# Editing a nanobody against a Sulfurospirillum coiled-coil protein

The target is a coiled coil domain-containing protein from Sulfurospirillum.

Target sequence: MSDKELYIQKIQSEINEWKAQIELFRAKASSATADAKISINNNIKAFEEKVEEGKAKLEELSKSTESTFDSMKKTFETKWEIIKTAIKDTTKKLNA

Starting nanobody, numbered sequentially along its chain: EVQLVESGGGLVQAGGSLRLSCVASGIINSLQYAAWYRQPPGNERDWVATITLATEKYADSVKGRFTVSRDNAKNTLYLQMNSLEPEDTATYYCWDLLADIWGQGTLVTVSS

All structures and binding effects here are computed predictions, not measurements.

## 1. Ala35 to Lys

Is binding predicted to be tighter or looser after changing the binder's Ala35 to Lys?

Result: Looser than the starting design, which remains the reference, the best design so far. Ala35, in CDR1, only grazes target Ile82. With Lys, no reliable complex emerges, perhaps because a long, charged side chain fits poorly beside that hydrophobic residue.

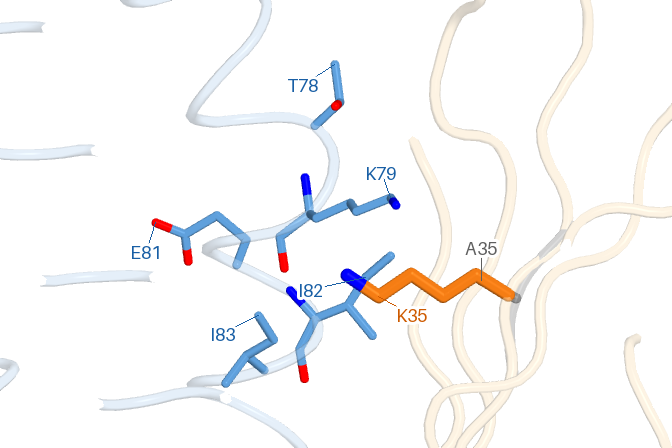
Ala35 (gray) to Lys (orange), overlaid on the earlier pose, with target residues including Ile82 in blue. Here and below, any dashes link polar atoms that lie close in one sampled model; the description keeps to bonds found in a majority of the models.

## 2. Thr50 to Phe

Does the Thr50 to Phe variant outperform the reference in predicted binding?

Result: Yes, and it becomes the reference. In CDR2, Thr50 touches only target Ile82, whereas Phe also reaches Glu81 and Thr85. Covering more helix surface apparently outweighs losing binder Lys57's hydrogen bond to target Thr85 and binder Leu97's contact with target Ile82.

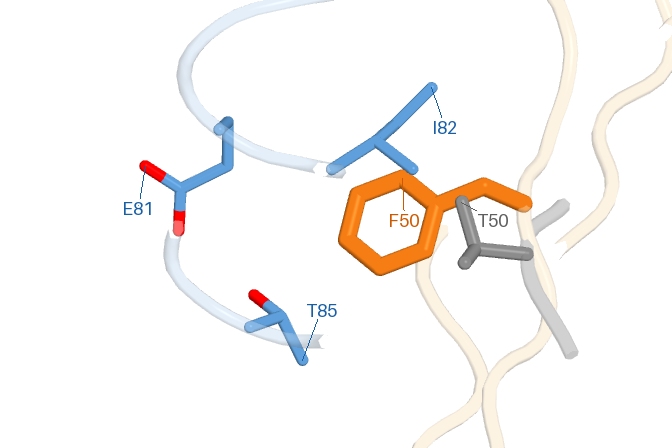
Thr50 to Phe, with target Glu81, Ile82 and Thr85.

## 3. Phe50 to Trp and Thr55 to Leu

Do Phe50 to Trp and Thr55 to Leu together improve or worsen modelled binding?

Result: They worsen it greatly, leaving no dependable pose. Trp may be too bulky for Phe50's place against target Glu81, Ile82 and Thr85. Leu lacks the hydroxyl that lets Thr55, also in CDR2, hydrogen-bond to target Asp89. Either edit could be responsible.

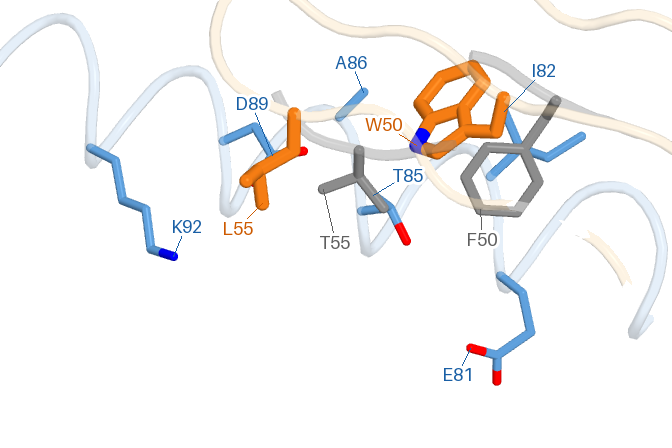
Phe50 to Trp and Thr55 to Leu, with target Glu81, Ile82, Thr85 and Asp89.

## 4. Ala35 to Leu

Does Ala35 to Leu hurt or help predicted binding?

Result: It hurts badly. Leu might extend alanine's marginal contact with target Ile82, but the variant cannot be placed with confidence. Since uncharged Leu fares poorly as well as Lys, size may be the problem.

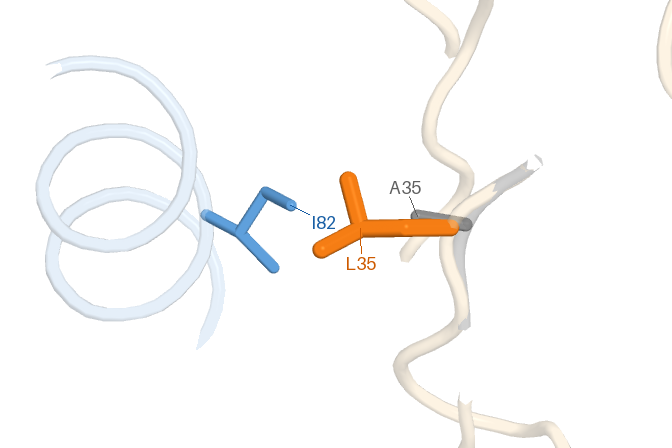
Ala35 to Leu, overlaid on the earlier pose, with target Ile82.

## 5. Leu98 to Asn

How is Leu98 to Asn expected to alter recognition of the target?

Result: Recognition worsens sharply, and the reference stays. Leu98, in CDR3, rests against target Ala46. Asn trades a hydrophobic side chain for a polar amide, but without a trustworthy pose, the contacts cannot explain the drop.

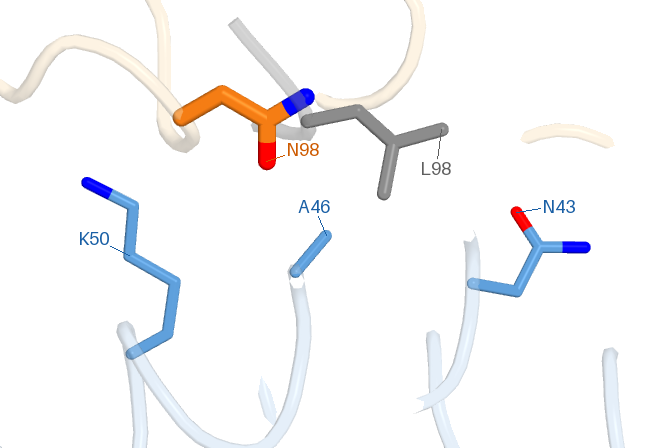
Leu98 to Asn, with target Asn43, Ala46 and Lys50.

## 6. Leu53 to Phe

Is modelled binding tighter or looser after Leu53 to Phe?

Result: Tighter, so Phe53 joins Phe50 in the reference. This CDR2 position expands its packing from target Asp89 alone to Thr90 and Lys93 as well. The broad ring probably suits threonine's methyl group and lysine's hydrocarbon stem. Binder Leu97 also gains contacts with target Phe47 and Ile82, although binder Ala54 loses its backbone hydrogen bond to target Asp89.

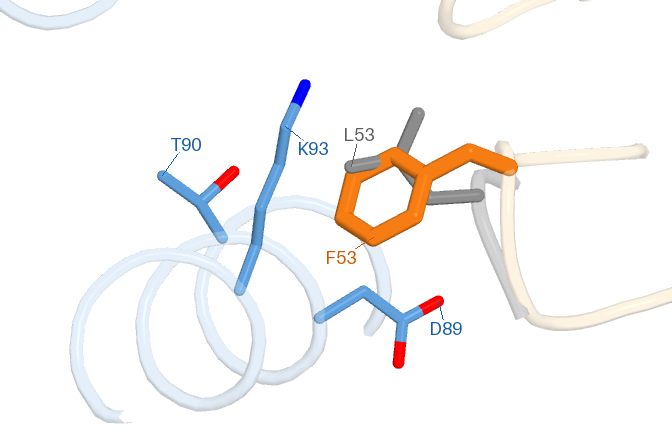
Leu53 to Phe, with target Asp89, Thr90 and Lys93.

## 7. Tyr33 to Phe and Ala54 to Tyr

Is the variant combining Tyr33 to Phe and Ala54 to Tyr predicted to outperform the reference?

Result: Yes, and both edits carry forward. In CDR1, Phe33 keeps the ring's packing against target Phe47 and Ala86 but gives up a hydrogen bond to Thr90. In CDR2, Ala54 touches only target Asp89, while Tyr adds Lys92 and Lys93 and restores the backbone hydrogen bond to Asp89. Binder Asn29 also gains a hydrogen bond to target Ser39. Neither edit can be credited alone.

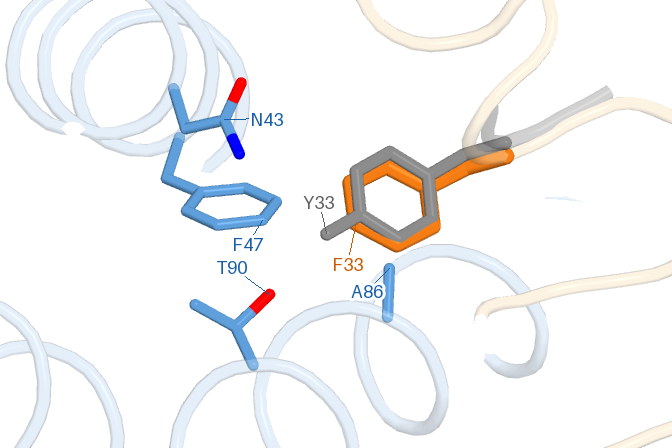
Tyr33 to Phe, with target Asn43, Phe47, Ala86 and Thr90.

## 8. Phe53 to Glu

Does Phe53 to Glu improve or worsen predicted binding?

Result: It worsens it. Glu forms a salt bridge with target Lys93 but loses the ring's packing on Asp89, Thr90 and Lys93. The charge pair seems a poor substitute for that coverage, particularly with the negative target Asp89 nearby.

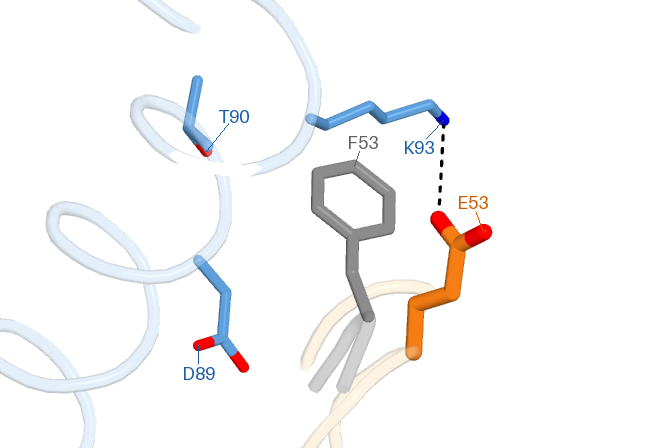
Phe53 to Glu, with target Asp89, Thr90 and Lys93.

## 9. Phe50 to Val

Is Phe50 to Val expected to hurt or help binding?

Result: It hurts. Val keeps target Ile82 but loses Glu81 and Thr85, and new framework hydrogen bonds from binder Tyr37 and Glu44 do not compensate. Like the original Thr, Val appears too short to span this patch.

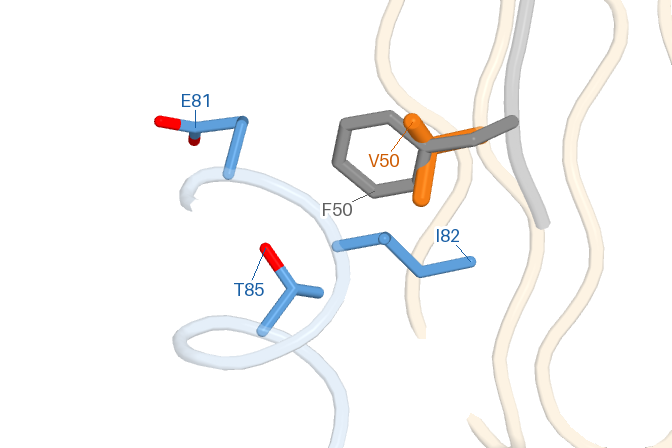
Phe50 to Val, with target Glu81, Ile82 and Thr85.

## 10. Lys57 to Gln

How does Lys57 to Gln alter modelled recognition?

Result: Recognition worsens. In the reference, Lys57 of CDR2 forms a salt bridge with target Glu81. The shorter, neutral Gln hardly reaches that residue, suggesting that the charge pair is useful here.

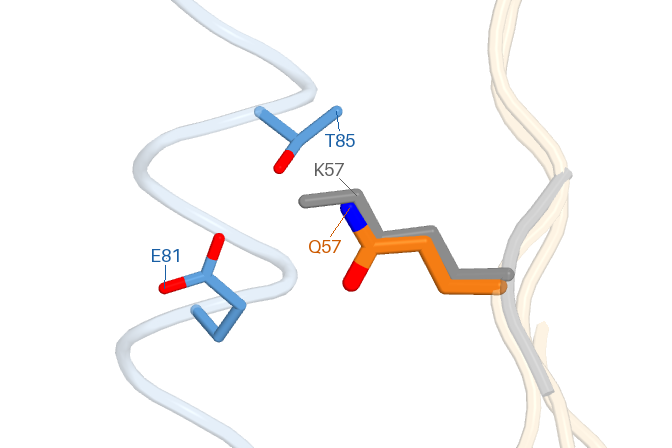
Lys57 to Gln, with target Glu81 and Thr85.

## 11. Leu97 to Glu

Is predicted binding tighter or looser after Leu97 to Glu?

Result: Looser. Leu97, in CDR3, lies against target Lys50, Ile82 and Ile83. Glu retains those contacts and adds a salt bridge and a backbone hydrogen bond to Lys50, while binder Trp95 loses target Ile82. Placing a carboxylate against two isoleucines likely costs more than the new bonds return.

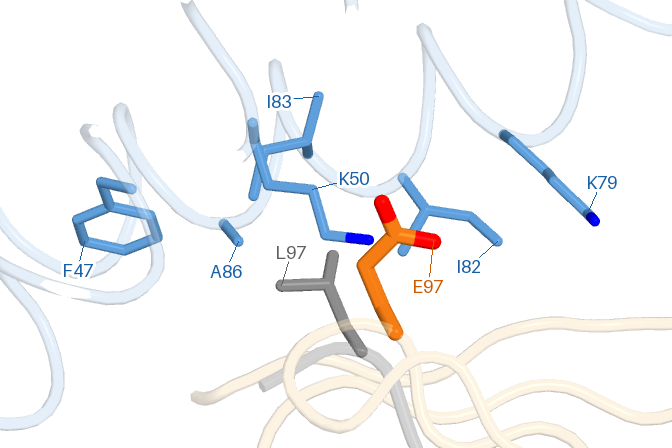
Leu97 to Glu, with target Phe47, Lys50, Ile82 and Ile83.

## 12. Ala35 to Leu

With Phe33, Phe53 and Tyr54 now present, does the Ala35 to Leu variant outperform the reference in predicted binding?

Result: No, it underperforms. Leu now packs against target Ile82, which Ala only brushes, but binder Trp95 loses its contact with target Lys79. Extra bulk may disturb the neighbouring packing, consistent with both earlier variants at this position.

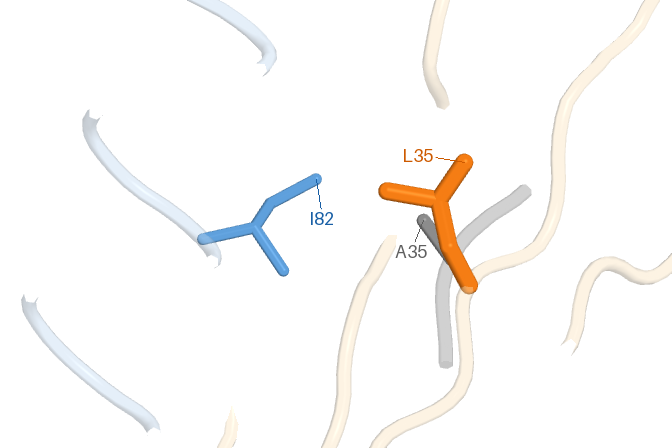
Ala35 to Leu, with target Ile82.

## 13. Tyr54 to Ser

Does Tyr54 to Ser improve or worsen computed binding?

Result: It worsens it. Ser hydrogen-bonds to target Asp89 but gives up tyrosine's packing on Asp89, Lys92 and Lys93. Binder Thr55 also loses its backbone hydrogen bond to target Asp89. This single edit supports the value of a ring lying against the lysine stems.

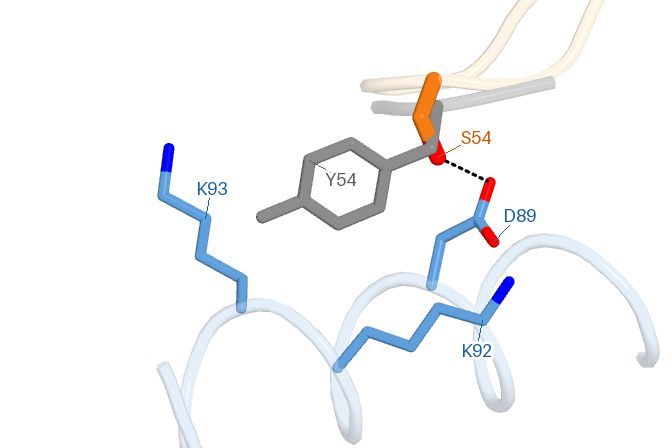
Tyr54 to Ser, with target Asp89, Lys92 and Lys93.

## 14. Phe53 to Leu and Tyr54 to Ile

Do Phe53 to Leu and Tyr54 to Ile together hurt or help predicted binding?

Result: They hurt. Leu53 keeps only target Lys93, losing Asp89 and Thr90. Ile54 keeps target Asp89 and Lys92 but loses Lys93 and the backbone hydrogen bond. Aliphatic side chains seem to cover this stretch less well than rings, though each edit's share is unknown.

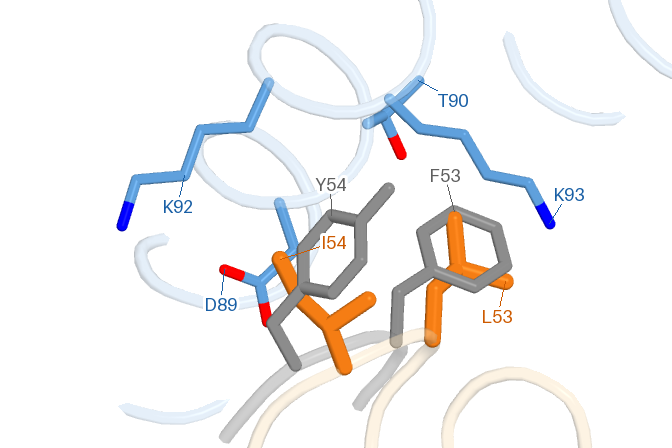
Phe53 to Leu and Tyr54 to Ile, with target Asp89, Thr90, Lys92 and Lys93.

## 15. Phe50 to Tyr and Asp100 to Trp

How do Phe50 to Tyr and Asp100 to Trp together alter predicted recognition?

Result: Recognition becomes much worse. Tyr50 preserves phenylalanine's packing and adds a hydrogen bond to target Thr85. In CDR3, Asp100 forms a salt bridge with target Lys50, despite sitting near the like-charged Glu53. Trp instead packs against target Lys50, Lys79 and Ile83. The lost bridge is a plausible cause, but the added hydroxyl at binder position 50 could also contribute.

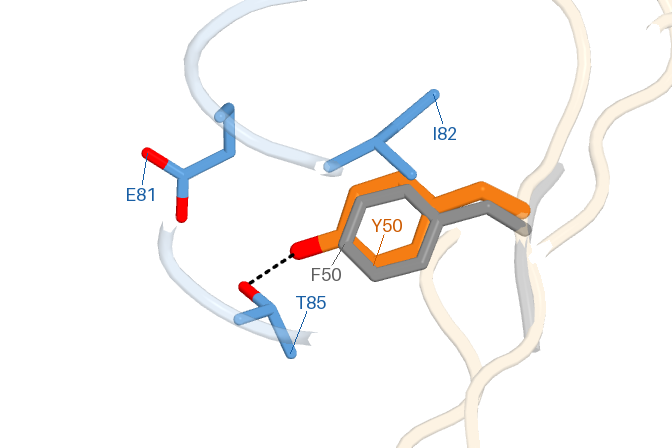
Phe50 to Tyr, with target Glu81, Ile82 and Thr85.

## 16. Leu98 to Asn

In the current reference, is modelled binding tighter or looser after Leu98 to Asn?

Result: Tighter, and the edit is kept. Leu98 now touches target Asn43 as well as Ala46. Asn preserves the Ala46 contact and hydrogen-bonds to Asn43, while binder Ile28 and Asn29 gain contacts with target Asn42. The same edit fares badly in variant 5, so its benefit apparently depends on the intervening edits at binder positions 33, 53 and 54, which may position the amide to find a partner.

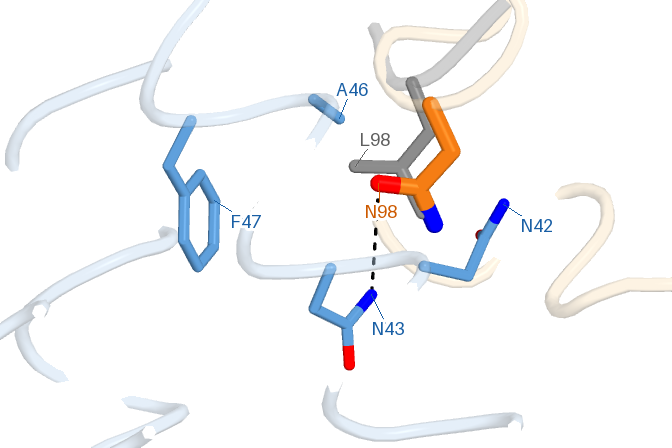
Leu98 to Asn, with target Asn42, Asn43, Ala46 and Phe47.

## What this target wants from a binder

The best design is variant 16, carrying Tyr33 to Phe, Thr50 to Phe, Leu53 to Phe, Ala54 to Tyr and Leu98 to Asn. It has a confidently modelled interface and is predicted to bind far better than the starting nanobody.

Final sequence: EVQLVESGGGLVQAGGSLRLSCVASGIINSLQFAAWYRQPPGNERDWVAFITFYTEKYADSVKGRFTVSRDNAKNTLYLQMNSLEPEDTATYYCWDLNADIWGQGTLVTVSS

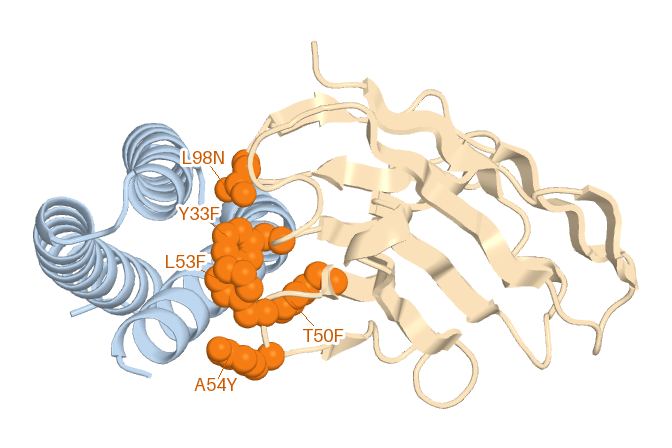
The final complex, with the target pale blue, the binder pale orange and the changed side chains as orange spheres.

The predictions favor aromatic CDR2 side chains along the target helix: Phe50 over target Glu81, Ile82 and Thr85, and Phe53 and Tyr54 over the stretch from target Asp89 to Lys93. They also favor hydrophobic Leu97 beside target Phe47 and Ile83. Binder Phe33 and Trp95 add packing, though neither is tested alone.

Among polar contacts, the predictions favor binder Lys57 opposite target Glu81 and, once the other edits are present, binder Asn98 opposite target Asn43. The best design also retains hydrogen bonds from binder Thr52 and Thr55 to target Asp89, and binder Asp100's salt bridge to target Lys50, although their individual worth is unresolved.

On the binder, the predictions argue against enlarging Ala35, shrinking the rings at positions 50, 53 and 54, or placing Glu at 53 or 97, even when it gains a salt bridge.